Nanobody design against an alphaproteobacterial endonuclease

This site on an endonuclease from Alphaproteobacteria poses a mixed chemical problem. Its helices present arginines and glutamate among tryptophans and leucines, while a strand offers both hydrophobic side chains and polar backbone. A binder has to cover nonpolar surface without leaving buried polar groups unpaired. All structures and outcomes here are computed, and none has been checked by experiment.

Target sequence: MHADFQPCTYIMASARNGTLYTGVTSHLIQRVCQHRDGMFGGFTRRYGVKRLVWFELAGTMHGAITREKRIKNWQRKWKIELIEAANPDWRDLAEELGLPQLET

Starting nanobody: EVKLVESGGGLVQPGGSLRLSCAASGFTVSKALVGWYRQTPGKQRDLVADILSSAPTYYGDSVKGRFTISRDNTKNTVYLQMNSLKPEDTAVYYCARNSGTLENGFGYWGQGTQVTVSS

Predicted complex (target, then binder):
Amino acid sequence: MHADFQPCTYIMASARNGTLYTGVTSHLIQRVCQHRDGMFGGFTRRYGVKRLVWFELAGTMHGAITREKRIKNWQRKWKIELIEAANPDWRDLAEELGLPQLET
Amino acid sequence: EVKLVESGGGLVQPGGSLRLSCAASGFTVSKALVGWYRQTPGKQRDLVADILSSAPTYYGDSVKGRFTISRDNTKNTVYLQMNSLKPEDTAVYYCARNSGTLENGFGYWGQGTQVTVSS
């Protein structure tokens, strides 16, 4: 059961060890759908950044934004360590949220 | 099974010190993002400090310079050394790890340990 409002920090990837995008949202499923549809131009659309590889629910948007800013400033190796700690296979976690599997 | 057990809380006078321990099982603390959070009645949980492998440690502004997070990999335990304690540090302190899965979308949390700073 998902709450109507879910402050959340997340990381999208193009592939295993691929291009990474860190974001924040109050509606994770909707935001992942928007990334998958290419609704955001530029970087994520250009590099096919559509796989949800990590997320963390927060109690407030302030907490989620704070986490997001910290992760954006991390070295790439630390972002990879964060992802692989809970998702060593870089699975698309959106499938566990009920979204269909991405086309290969 | 992922499990976190906090200990070390108690009653202390202002200016005093406590060391909290978070004993972890079911995962390796050196390969996870583990954080200390605190909560007062009627308020949301605040991130106090966290530690991940070689990434820079984080401290909330209200505790920076007074609290130190560390870990002992041989005991699979994360610590919070709290110095110069103030009454506003009174809270239940929780140790937590990000889950990254729907089973525990809010993360894995311990039961909490009470810290009370009072004269």

Numbering is sequential along each chain, with no antibody scheme. Initially, the binder's CDR2 lies against the helices, where its Asp50 forms salt bridges with target Arg67 and Arg70 and its Leu52, Ala55 and Pro56 together cover target Trp74, Trp78 and Leu82. CDR3 meets the target strand from Phe55 to Leu57. Each mutant is made from, and compared with, the best design so far.

1. Changing binder Ser54 to Glu and Leu102 to Ile is predicted to be neutral. In CDR2, glutamate gives up serine's hydrogen bond to target Trp78. In CDR3, isoleucine keeps target Glu96 and Leu97 and adds Phe55. Loss and gain may cancel, and neither substitution is kept.

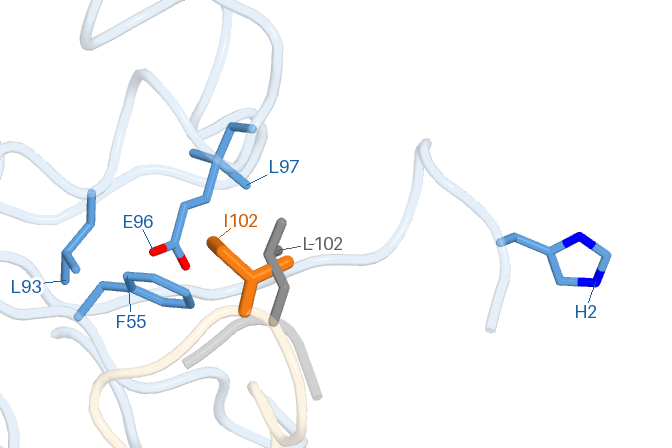
Binder Leu102 (gray) to Ile (orange), with target Phe55, Glu96 and Leu97 in blue. These views use one predicted model apiece and draw its polar contacts as dashes; the text follows the consensus of the predictions, so the two can differ.

2. With Gly100 to Asn in CDR3, the mutant is expected to be a stronger binder. Glycine only grazes the target, whereas asparagine rests against target Trp54 and Leu93 and hydrogen-bonds to the Phe55 backbone. Its small amide probably fills a gap while pairing with the strand. Binder Leu33 and Tyr37 also gain contacts, and Asn100 is carried forward.

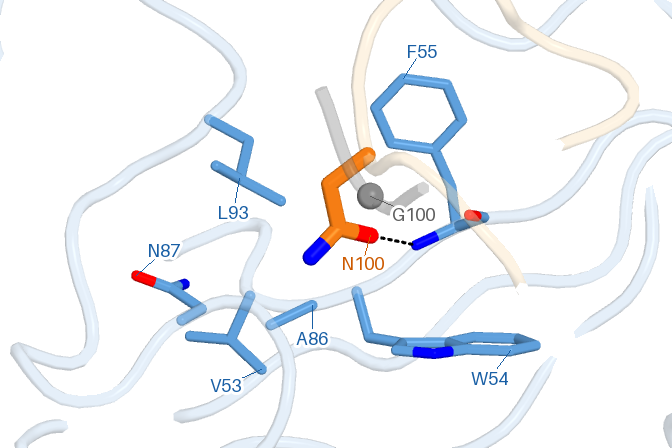
Binder Gly100 to Asn, with target Trp54, Phe55 and Leu93.

3. The modelled interface deteriorates sharply with binder Pro56 to Arg and Asn100 to Trp. Proline had touched target Trp78 and made a backbone hydrogen bond to Arg70, while asparagine held the strand. The mutant cannot be placed reliably, so its contacts are unknown. Charge repulsion in CDR2 or crowding in CDR3 could be responsible, and both substitutions are dropped.

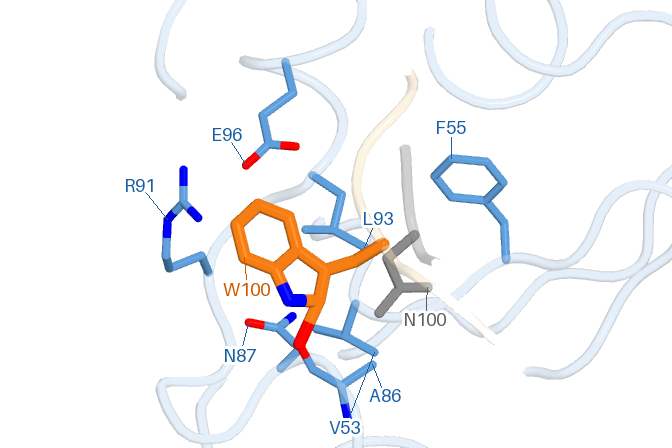
Binder Asn100 to Trp, with target Phe55, Ala86 and Leu93.

4. Binder Asn98 to Gln, in CDR3, leaves predicted binding about the same. Glutamine retains the hydrogen bond to target Trp54 and the packing against Trp54 and Glu56, and adds a bond to the Phe55 backbone. Binder Leu33 and Leu52 lose contacts, which may offset that gain. Asn98 stays.

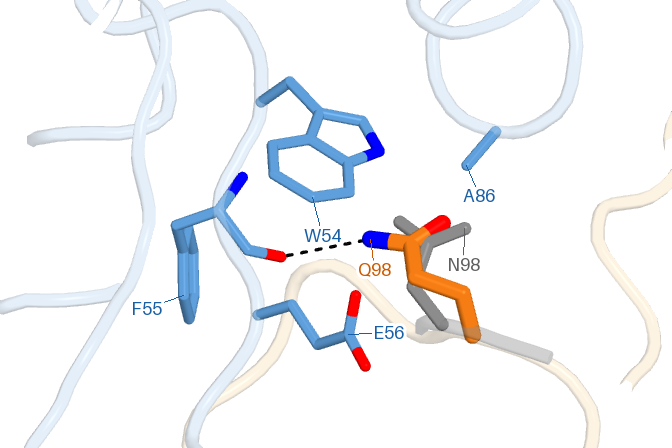
Binder Asn98 to Gln, with target Trp54, Phe55 and Glu56.

5. Together, Ser53 to Gly in CDR2 and Phe106 to Gly in CDR3 are predicted to stabilize the complex. Serine's hydrogen bond to target Glu81 disappears, as does the ring's contact with target Leu57 and Ala58. However, binder Leu52 now reaches target Glu81, binder Leu102 meets target Leu57, and binder Asn98 bonds to the target's Phe55 backbone. Removing side chains may let the loops settle differently, though neither substitution can be credited alone. Both are kept.

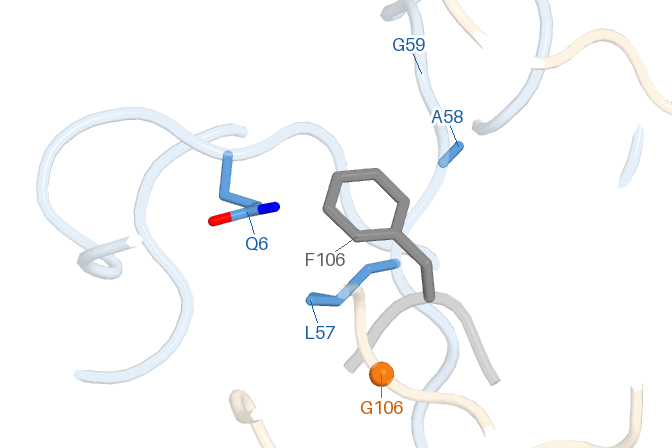
Binder Phe106 to Gly, with target Leu57 and Ala58.

6. Binder Leu102 to Ile, now alone, is predicted to be neutral. Isoleucine holds on to target Phe55 and Leu57 but loses Ala3 and Leu97, suggesting that covering the hydrophobic strand is this position's main job. Leucine remains.

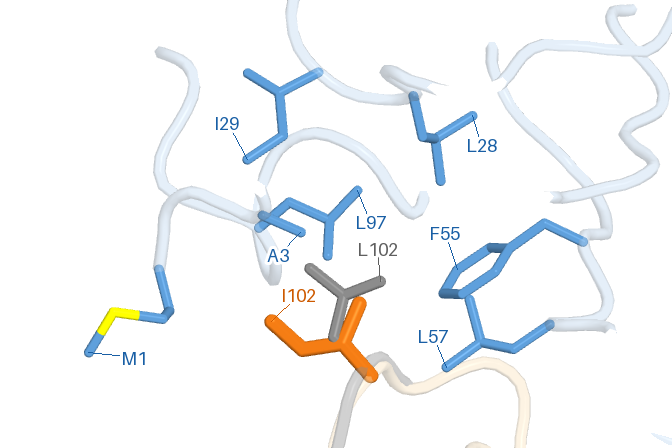
Binder Leu102 to Ile, with target Ala3, Phe55, Leu57 and Leu97.

7. The modelled interface is no better or worse with Lys31 to Leu in CDR1. Either side chain only brushes target Ala85, so leucine probably has little to bury. New hydrogen bonds from binder Ser54 to target Glu81 bring no evident benefit, and the mutant is set aside.

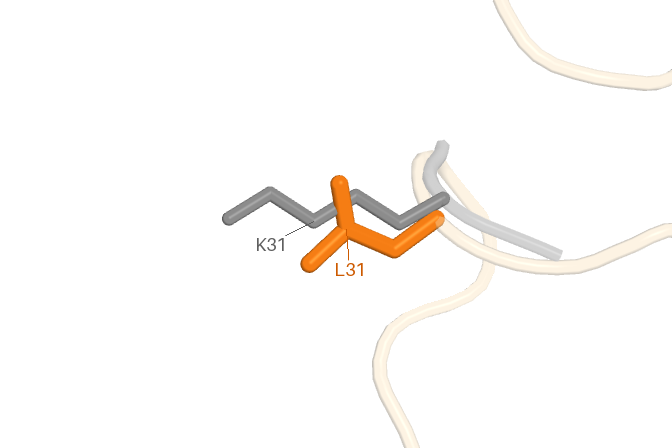
Binder Lys31 to Leu, with no target residue close enough to draw.

8. Reverting binder Asn100 to Gly is predicted to be deleterious. The hydrogen bond to the target's Phe55 backbone goes, along with close packing against Trp54 and Leu93. This supports the idea that asparagine anchors CDR3, and it stays.

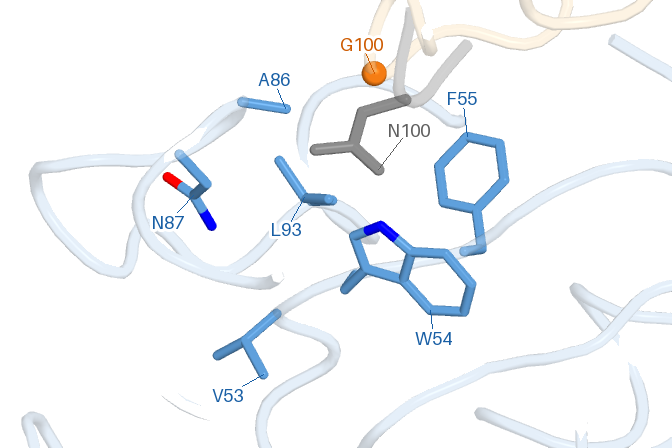
Binder Asn100 to Gly, with target Trp54, Phe55 and Leu93.

9. With Ala32 to Asp in CDR1, binding is expected to be about equal. Aspartate sits closer against target Ala85, and binder Arg97 gains a hydrogen bond to that residue's backbone. These added contacts do not explain the flat result, and Ala32 is retained.

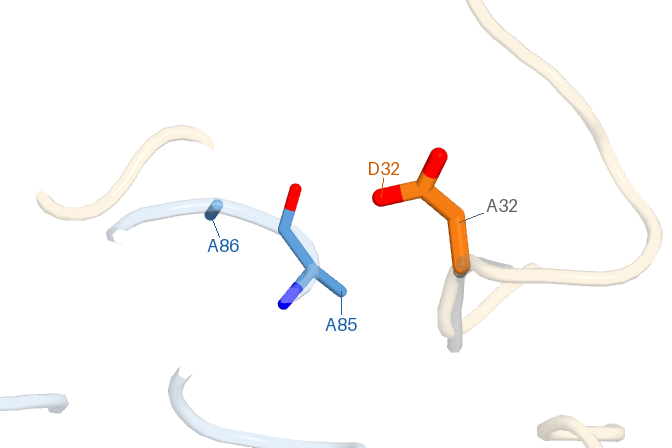
Binder Ala32 to Asp, with target Ala85 and Ala86.

10. Leu52 to Phe in CDR2 is predicted to leave the complex about as stable. The ring preserves leucine's contacts with target Trp74, Glu81 and Leu82 and extends to Trp78. This patch seems to accept a larger hydrophobic group without rewarding it, so leucine stays.

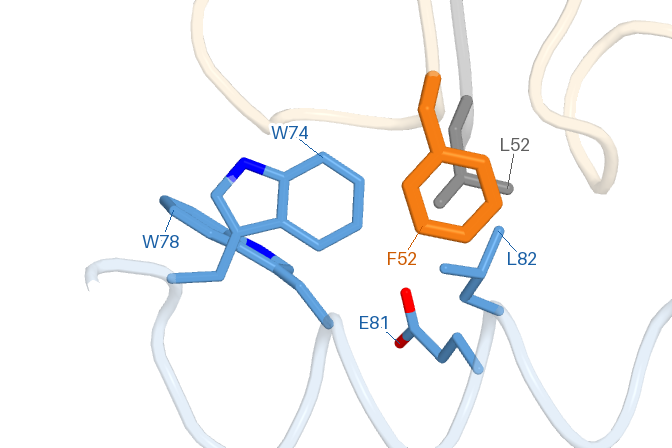
Binder Leu52 to Phe, with target Trp74, Trp78, Glu81 and Leu82.

11. Changing Tyr58 to Asp in CDR2 is predicted to be neutral. Tyrosine lies against target Thr66 and Arg70, while aspartate loses Thr66 and forms salt bridges with Arg67 and Arg70. The cost of desolvating a charge, beside arginines that binder Asp50 already engages, may cancel the attraction. The substitution is not kept.

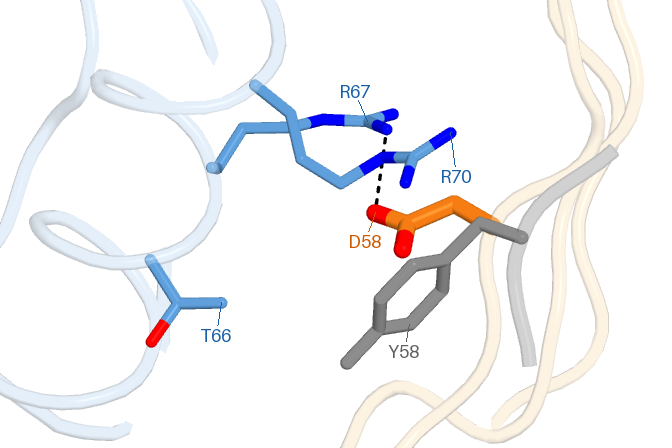
Binder Tyr58 to Asp, with target Thr66, Arg67 and Arg70.

12. The modelled interface holds steady with Ser30 to Thr in CDR1. Serine scarcely reaches target Glu81 and threonine makes no lasting contact, as befits a peripheral position. Serine remains.

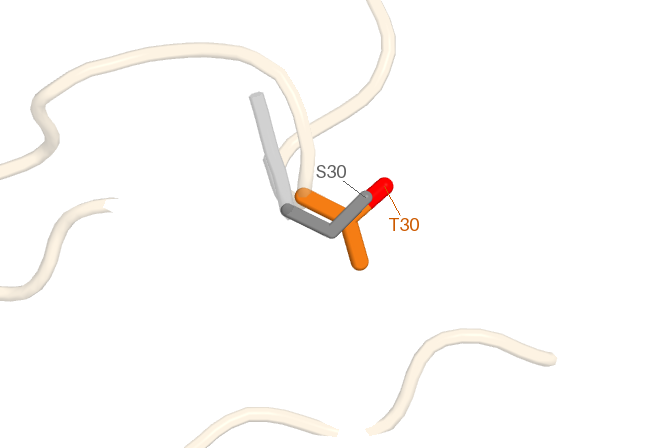
Binder Ser30 to Thr, with no target residue near enough to show.

13. The mutant combining binder Asn100 to Gly and Gly106 to Phe is expected to be a weaker binder. Phenylalanine regains target Leu57, but glycine gives up target Trp54, Leu93 and the Phe55 backbone bond. Binder Asn98 loses its bond to that backbone too. Removing Asn100 is already unfavorable alone, so any harm from Phe106 is uncertain. Neither reversion is kept.

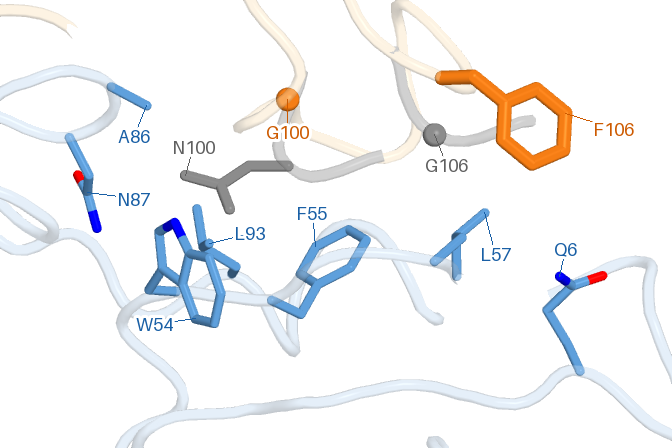
Binder Asn100 to Gly and Gly106 to Phe, with target Trp54, Phe55, Leu57 and Leu93.

14. When binder Asn98 to Gln is tried again, the modelled interface improves. In this background, asparagine only bonds to the target's Phe55 backbone. Glutamine keeps that bond, hydrogen-bonds to target Trp54 and lies against Trp54 and Glu56, although binder Asn100 loses its contact with that tryptophan. The extra methylene probably recovers contacts that asparagine still had before mutant 4, so a substitution's value can depend on its background. This becomes the best design so far.

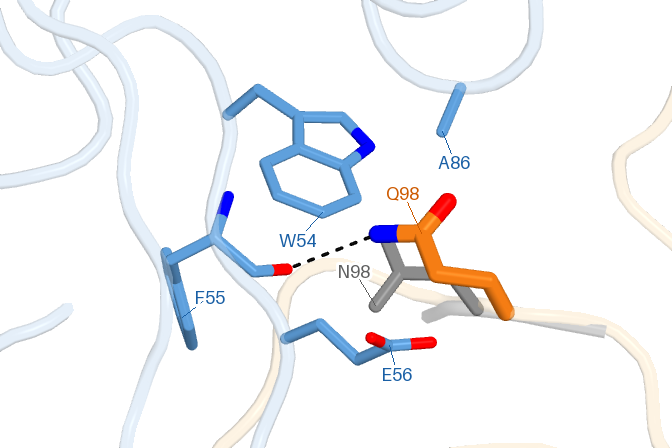
Binder Asn98 to Gln, with target Trp54, Phe55, Glu56 and Ala86.

15. Binder Leu102 to Tyr with Gly106 to Gln is predicted to destabilize the complex greatly. Tyrosine leaves the hydrophobic patch of target Phe55, Leu57 and Leu97 for Glu96, and the new glutamine, like glycine, only skims target Leu57. Binder Gln98 also loses its hydrogen bond to target Trp54. Added bulk at either position may displace CDR3, and both substitutions are rejected.

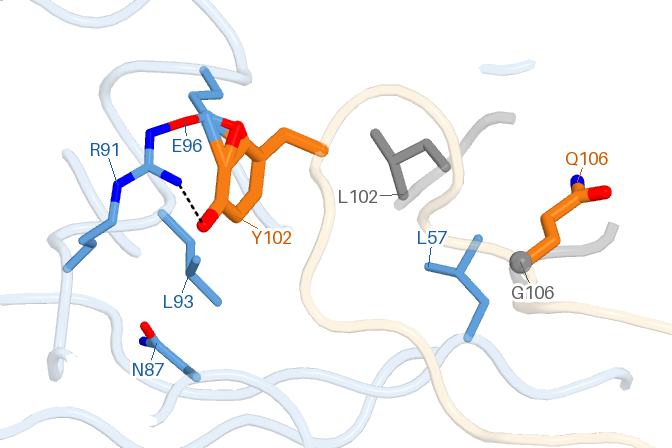
Binder Leu102 to Tyr and Gly106 to Gln, with the old binder laid onto the new pose and target Leu57, Leu93 and Glu96 drawn.

16. Changing binder Asn100 to Ile and Thr101 to Met is predicted to be strongly deleterious. Isoleucine touches target Ala86, Asn87 and Leu93, but its side chain cannot hydrogen-bond to the Phe55 backbone. Methionine loses even threonine's faint strand contacts, and binder Gln98 loses its bond to target Trp54. The missing amide is a plausible cause, although methionine may contribute. Neither is kept.

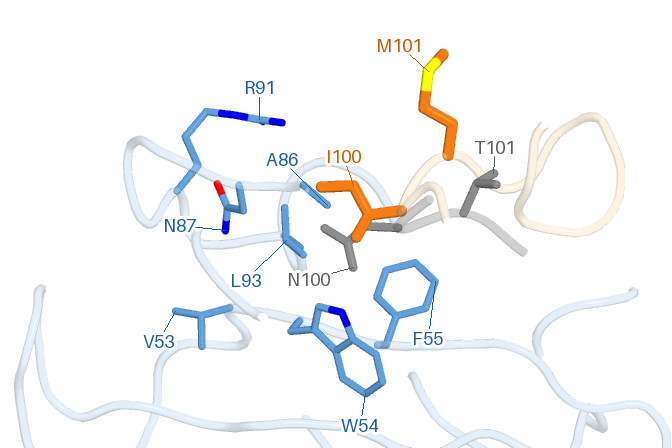
Binder Asn100 to Ile and Thr101 to Met, with target Phe55, Ala86, Asn87 and Leu93.

17. With binder Gly53 to Tyr and Thr101 to Trp, the mutant is expected to be a much weaker binder. Tyrosine makes fuller contact with target Glu81 than glycine does, while tryptophan, like threonine, hardly engages target Phe55. Framework Gln44 loses target Thr60. These modest shifts do not explain so large a decline, and both substitutions are discarded.

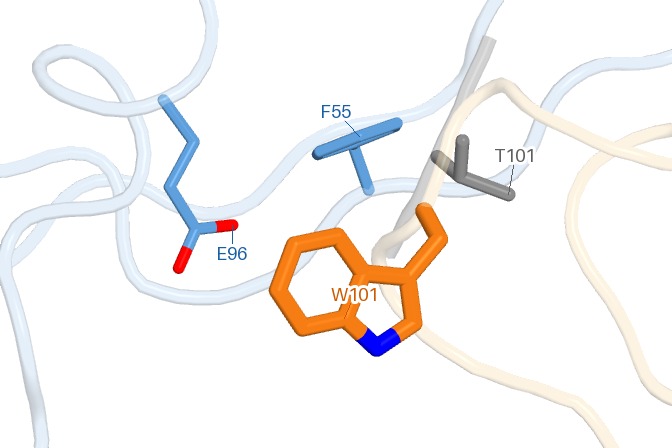
Binder Thr101 to Trp, with target Phe55 and Glu96.

The best design overall is mutant 14, which carries Ser53 to Gly, Asn98 to Gln, Gly100 to Asn and Phe106 to Gly. Its interface is modelled with confidence, and it is expected to be a far stronger binder than the starting nanobody.

Final sequence: EVKLVESGGGLVQPGGSLRLSCAASGFTVSKALVGWYRQTPGKQRDLVADILGSAPTYYGDSVKGRFTISRDNTKNTVYLQMNSLKPEDTAVYYCARQSNTLENGGGYWGQGTQVTVSS

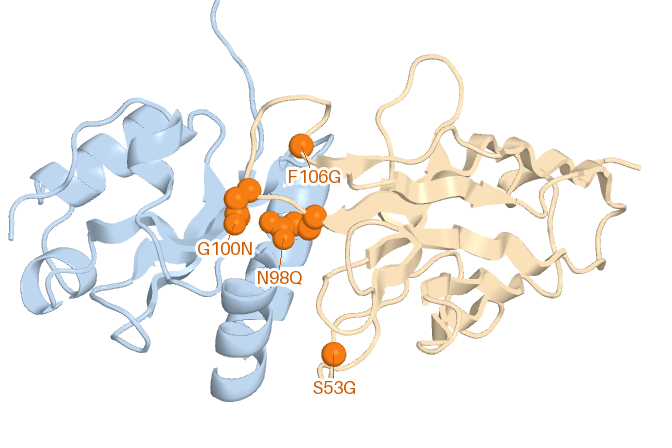
The final complex, with the target pale blue, the binder pale orange and side chains that differ from the start as orange spheres.

The predictions favor a CDR3 that meets the target strand with amide side chains. Asn at binder position 100 has the firmest support, and Gln at 98 helps once glycines occupy 53 and 106. Both amides bond to the target's Phe55 backbone. Binder position 102 suits an aliphatic residue, Leu or Ile, over target Phe55 and Leu57.

On the helical side, the models place binder Asp50 against target Arg67 and Arg70, though that aspartate is never varied. Binder position 52 accepts Leu or Phe over target Trp74 and Leu82, and position 58 accepts Tyr or Asp. Binder Leu33, Ala55 and Pro56 complete the hydrophobic cover, while Ser54 hydrogen-bonds to target Trp78 and Glu81.

The substitutions tried at binder positions 30 to 32 offer no predicted gain. The predictions argue against removing Asn100 and against adding bulk at binder positions 100 to 102, with the caveat that every such bulky substitution comes paired with another change.